A histidine, set on a loop near an aspartate and an asparagine, marked the site on this target, a bacterial protein of the gamma carbonic anhydrase family. Its ring offered both a flat face and nitrogens for hydrogen bonding.

The target sequence: MILEYKGHRPKIGKNVFIAPTAVVIGKVDVGDNASIWYGSVIRGDRDTITIGENVNIQDNCILHTDPGQPVVIGDGATVGHAAVVHGCTVEKNSLIGIQAVVLNGAVIKEGSVVGSGAVVREGQRVGPFHLVAGVPAKLKKELDKSILRQHAGTTETYRQLAAEHRRIHSPVAGRAQRGEKNRGS

The starting minibinder, 94 residues long: MIKIRKYKYKGENFRIELDYKDENSKDPEEVKIYIEYKGKWYTSEDPPMKLAFGLADYDDEEEVKNLIRIMYDVVDMLDKQGVLEEKEFKEVEL

All structures and binding effects described here were predicted by a model, and none was observed experimentally.

That histidine, target His81, met the binder's second helix and the loop residue Asp46. The binder's first helix lay against target Leu95, Ile98 and Leu131, and its tail reached target Leu161 and His165. Every change was made in the binder, and each mutant was compared with its parent, the best design up to that point.

The first mutant, p.Asp46Ile/p.Ile70Tyr, replaced an aspartate hydrogen-bonded to target His81 and Tyr158 and an isoleucine resting against target Ile98, Gln99 and Ser116. It was less likely to bind, by the model, and had no reliable placement. Isoleucine cannot supply those hydrogen bonds, and tyrosine may have been too bulky.

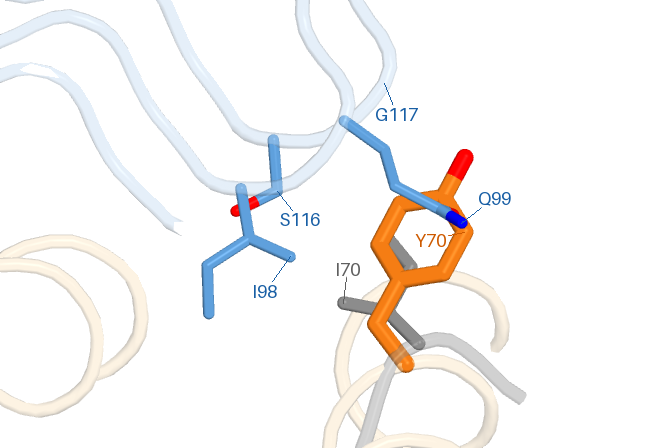
Binder p.Ile70Tyr beside target Ile98, Gln99 and Ser116, with the old side chain gray, the new one orange and target residues blue. Throughout, dashed lines are the polar contacts of just the one model drawn; the text follows the consensus of the predictions, so the two can differ.

In p.Val83Leu, a loop valine touching target Tyr38 grew by one carbon. The change was predicted to be harmless but no improvement, and the parent stayed. Leucine met the same ring, suggesting that either aliphatic side chain would serve.

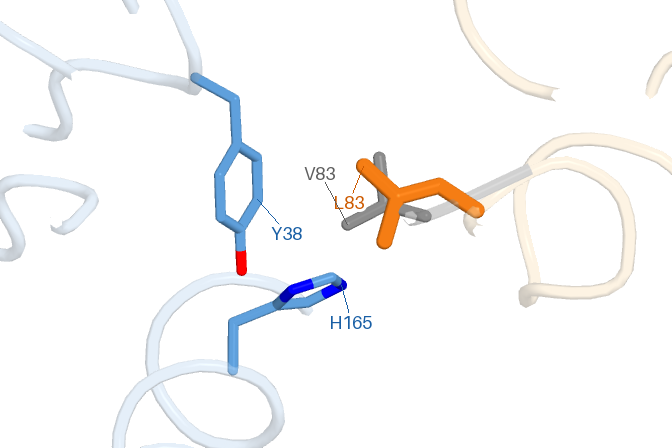
Binder p.Val83Leu with target Tyr38 and His165.

Next, p.Leu51Phe/p.Asp73Gln/p.Met77Asn altered a leucine against target Leu95, an aspartate hydrogen-bonded to target Gln99, and a methionine spanning target Asp59, Asn60 and His81. The modelled interaction got weaker. No dependable structure emerged to show whether disturbed nonpolar contact or a displaced hydrogen bond was responsible.

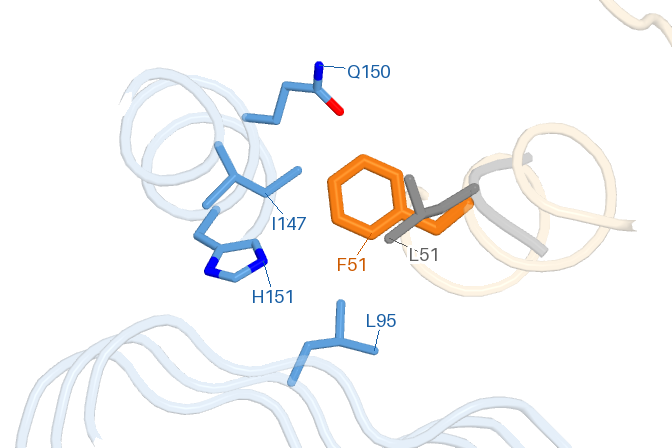
Binder p.Leu51Phe among target Leu95, Ile147, Gln150 and His151.

Alone, p.Asp73Ala removed the carboxylate that bonded to target Gln99. It was predicted to be harmful. The complex became uncertain, but since alanine generally suits a helix, the lost polar contact was the likelier cause.

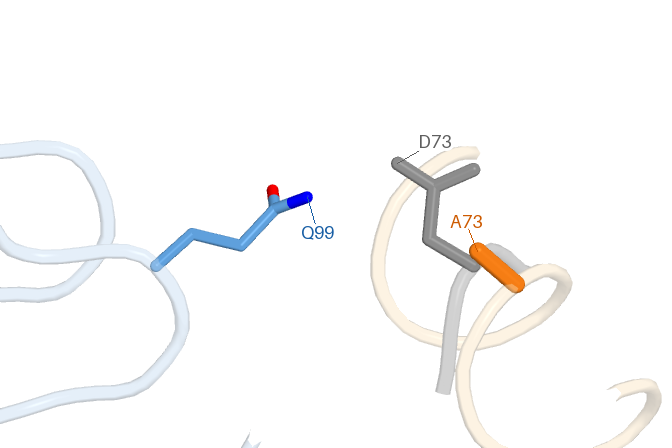
Binder p.Asp73Ala opposite target Gln99.

The mutant p.Asp46Asn/p.Val74Leu/p.Lys87Met changed the aspartate and valine beside target His81, along with a lysine that touched target Leu161 and paired with Glu164. By the model, binding became less likely, and the new contacts were unclear. Losing either charge, or crowding the histidine, could have accounted for it.

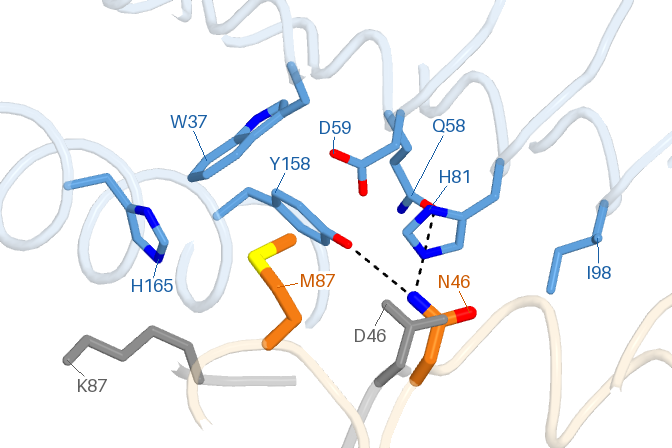
Binder p.Asp46Asn/p.Lys87Met with target Trp37, Asp59, His81 and Tyr158.

With p.Glu86Gln, a tail glutamate lying against target His165 became neutral. The modelled interaction got stronger, and this mutant became the parent. The backbone of Gln86 hydrogen-bonded to that histidine, while binder Lys87 moved its salt bridge from target Glu164 to Asp59. Removing the neighboring negative charge may have freed the lysine and let the tail resettle.

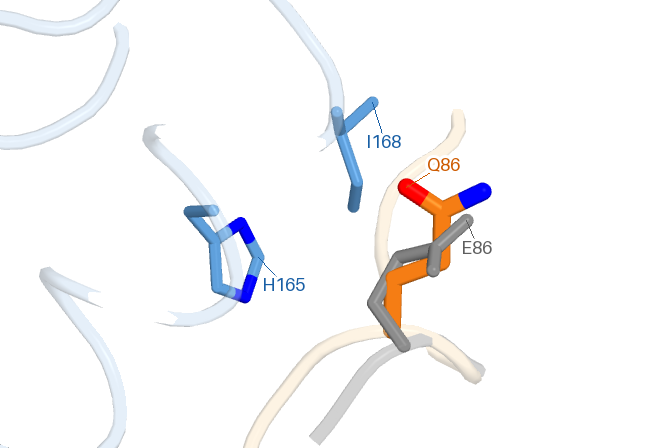
Binder p.Glu86Gln near target His165 and Ile168.

In p.Leu51Lys/p.Arg69Leu/p.Val74Met/p.Lys87Asp, the old leucine had touched target Leu95 and Val113, the valine His81, and the lysine Trp37, Asp59 and Tyr158; the arginine had no regular partner. The set was predicted to be very harmful. Although no clear arrangement resulted, an aspartate facing target Asp59 and a lysine on a hydrophobic patch were both plausible liabilities.

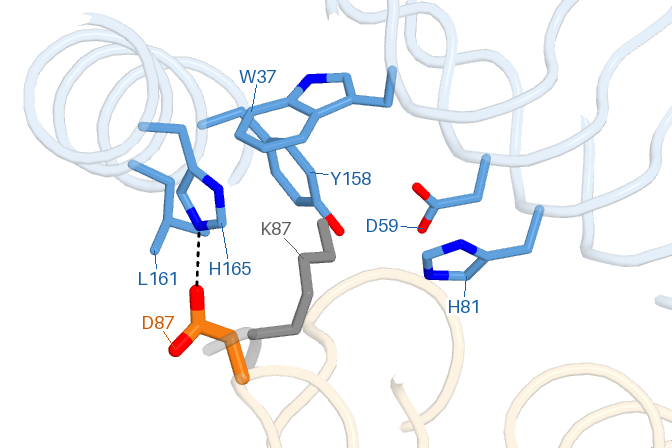
Binder p.Lys87Asp among target Trp37, Asp59 and Tyr158.

The pair p.Leu78Phe/p.Glu88Leu replaced a leucine that only grazed target Asp59 and a glutamate that hydrogen-bonded to target Tyr158 and touched Leu161. This mutant was far more likely to bind, by the model, and both changes were carried forward. Phe78 lay against target Asp59 and His81, and Leu88 against Leu161. The ring probably filled spare room, while leucine suited a nonpolar neighbor and removed an acid from the vicinity of target Asp59. Their contributions could not be separated.

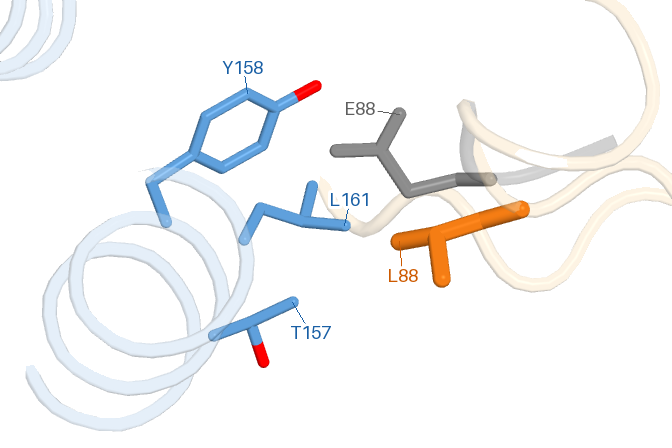
Binder p.Glu88Leu alongside target Thr157, Tyr158 and Leu161.

Then came p.Pro48Asp/p.Gln86Glu/p.Lys87Leu. The proline had sat on target Ile98 and Thr154, the glutamine had brushed Leu161 and His165, and the lysine had met Trp37 and paired with Asp59. The modelled interaction weakened. Asp48 hydrogen-bonded to target Gln58, and Leu87 touched target Trp37, Tyr38 and His165, but these contacts apparently did not repay a lost salt bridge and added negative charge.

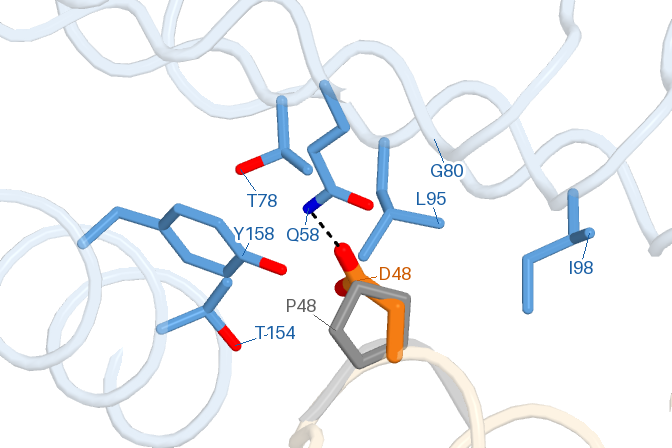
Binder p.Pro48Asp with target Gln58, Ile98 and Thr154.

Within the first helix, p.Pro48His/p.Ala52Leu/p.Leu55Ile changed that same proline, an alanine just reaching target Ser116, and a leucine on target Leu131. The model made binding far less likely. Contacts nevertheless spread: His48 bonded to target Gln58, Leu52 met target Leu95, Gly97 and Ile98, and Ile55 added target Val113. These gains did not explain the outcome, though the extra bulk may have shifted the helix, since binder Asp46 no longer rested against target His81.

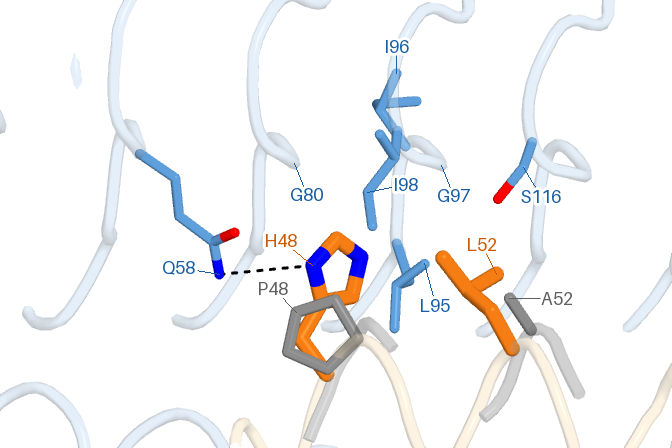
Binder p.Pro48His/p.Ala52Leu among target Gln58, Leu95, Ile98 and Ser116.

The mutant p.Asp57Asn/p.Ile70Met exchanged an aspartate paired with target Lys140 and an isoleucine on target Ile98 and Ser116. The modelled interaction was essentially unchanged, and the parent was retained. Asn57 lost the pairing, and Met70 touched target Ile98 and Gln99. That salt bridge seemed dispensable, unless methionine compensated for it.

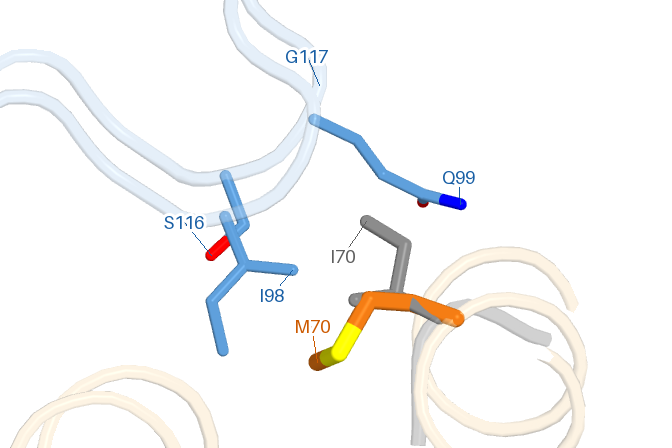
Binder p.Ile70Met beside target Ile98, Gln99 and Ser116.

Of the residues replaced in p.Glu30Asp/p.Thr43Asp/p.Ile68Val/p.Gln86Asn, only the glutamine had reached the target, lightly, at Leu161 and His165. The combination was predicted to be helpful and became the parent. Asn86 made a backbone hydrogen bond to target His165, and binder Asp27 gained a salt bridge to target Lys141. A better-seated tail was one possible reason, although the other changes could have acted through the fold.

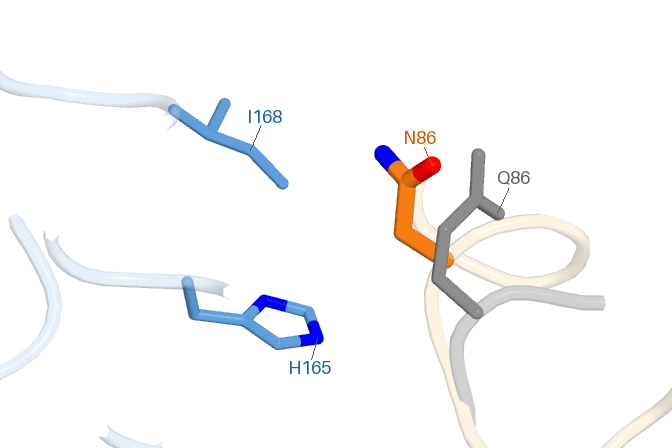
Binder p.Gln86Asn near target His165 and Ile168.

The single change p.Ala52Arg put a long, charged side chain where alanine had skimmed target Ser116. The modelled interaction got much weaker, and the binder could not be placed with confidence. Space there was probably tight, consistent with the earlier mutant containing Leu52.

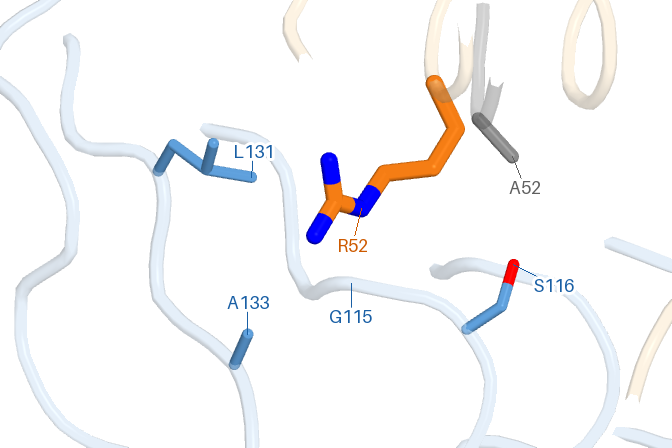
Binder p.Ala52Arg with target Gly115, Ser116, Leu131 and Ala133.

In p.Ile70Val/p.Asp73Asn/p.Phe78Tyr/p.Asn86Glu, the old isoleucine and aspartate had both met target Gln99, the phenylalanine Asp59 and His81, and the asparagine His165. Together the changes were predicted to be very harmful, leaving no trustworthy structure. Modest alterations of size and charge at several contacts may have added up.

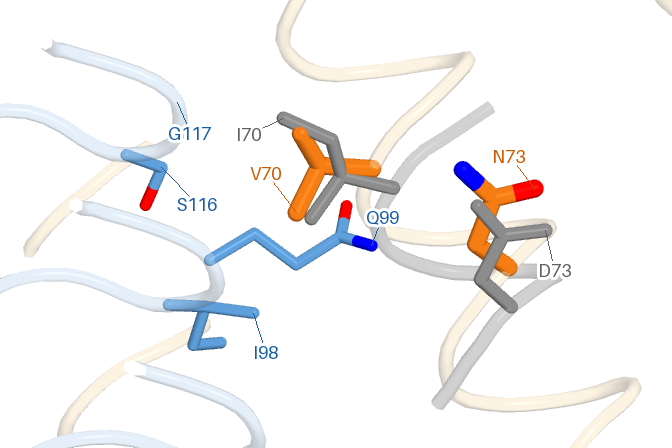
Binder p.Ile70Val/p.Asp73Asn facing target Ile98, Gln99 and Ser116.

The mutant p.Pro47Ser/p.Ala52Thr/p.Met77Thr/p.Phe78His replaced a proline on target Thr154 and Thr157, the alanine near Ser116, the methionine on Asn60, and the phenylalanine on Asp59 and His81. It was much less likely to bind, by the model. Thr52 and His78 hydrogen-bonded to target Ser116 and Asp59, respectively, but Ser47 and Thr77 made less contact, and binder Lys87 lost its salt bridge. Polar groups must shed water to pair, so the new bonds were probably poor compensation.

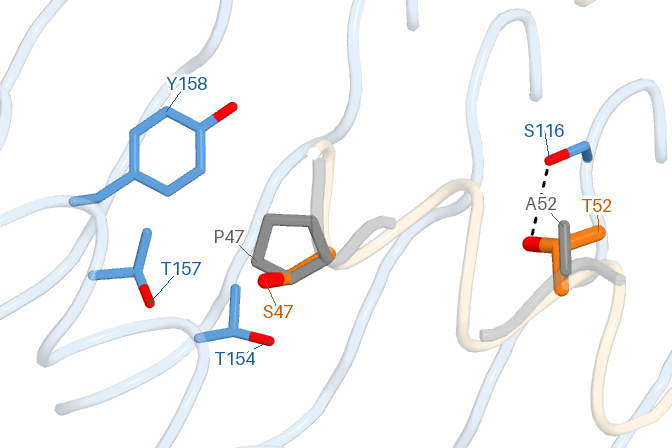
Binder p.Pro47Ser/p.Ala52Thr with target Ser116, Thr154 and Thr157.

With p.Gly54Met/p.Val74Thr/p.Asp76Glu, the valine on target His81 changed alongside two residues lacking stable target contact. The modelled interaction strengthened, and all three changes were kept. Thr74 still touched the histidine, binder Met77 regained it, and Met54 just reached target Gln150. Other contacts were lost, leaving the cause unclear, but methionine and glutamate favor helices more than glycine and aspartate do and may have steadied the binder.

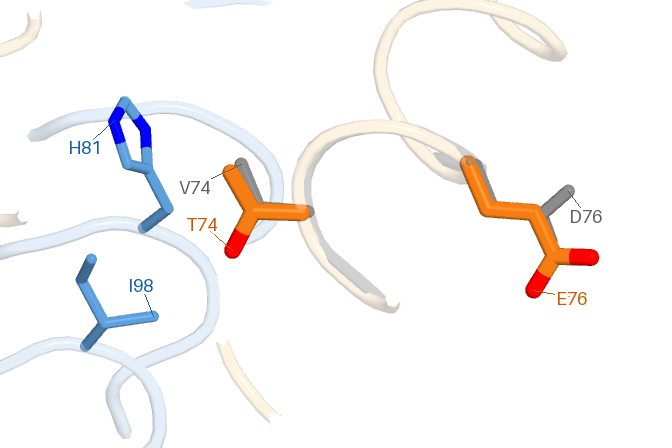
Binder p.Val74Thr/p.Asp76Glu with target His81 and Ile98.

In p.Pro47Gln/p.Leu51Asn/p.Thr74Asn/p.Met77Asn, amides replaced the proline on target Thr154, Thr157 and Tyr158, the leucine on Leu95, and the threonine and methionine around His81. The model predicted great harm and gave no settled arrangement. The amides probably matched the nonpolar parts of these surfaces poorly.

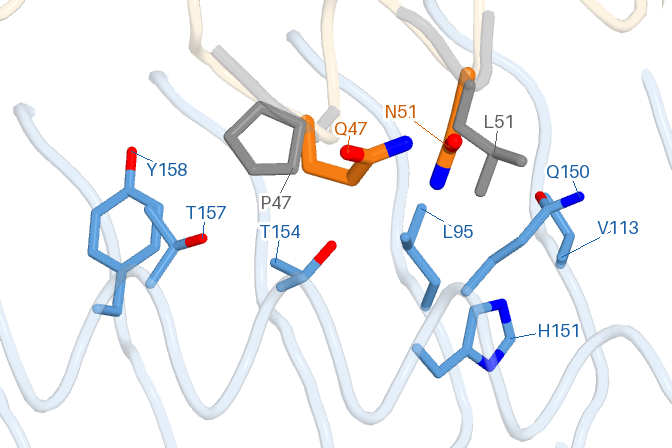
Binder p.Pro47Gln/p.Leu51Asn among target Leu95, Val113, Thr154 and Tyr158.

The best design overall was therefore the parent established by p.Gly54Met/p.Val74Thr/p.Asp76Glu, which also carried p.Glu30Asp/p.Thr43Asp/p.Ile68Val/p.Leu78Phe/p.Glu86Asn/p.Glu88Leu relative to the start. By the model, it was far more likely to bind than the starting design, and its interface was confidently predicted.

Its sequence: MIKIRKYKYKGENFRIELDYKDENSKDPEDVKIYIEYKGKWYDSEDPPMKLAFMLADYDDEEEVKNLVRIMYDTVEMFDKQGVLENKLFKEVEL

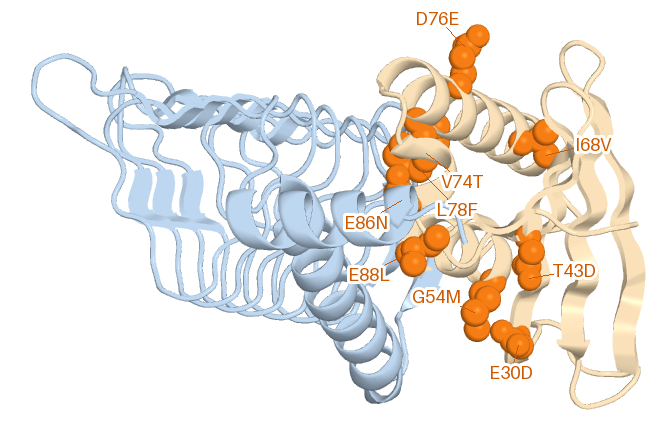
The final complex, with the target pale blue, the binder pale orange and side chains that differ from the start as orange spheres.

For this target, the predictions favored enclosing His81 with binder Asp46 as a hydrogen-bond partner, a compact valine or threonine at 74, and the larger nonpolar Met77 and Phe78. They favored hydrophobic cover from binder Pro47, Pro48, Leu51, Leu55 and Ile70 over the target's Thr154 helix and its Leu95, Ile98 and Leu131 surface, with binder Asp73 bonding to target Gln99. In the tail, they preferred a neutral amide at 86, Lys87 paired with target Asp59, and Leu88 against target Leu161, the largest gain coming with Phe78 and Leu88 together. Single changes argued against alanine at 73 and arginine at 52. Combined changes suggested, less directly, avoiding bulk at 48 and 52, loss of the positive charge at 87, and polar replacements at 47, 51 and 77.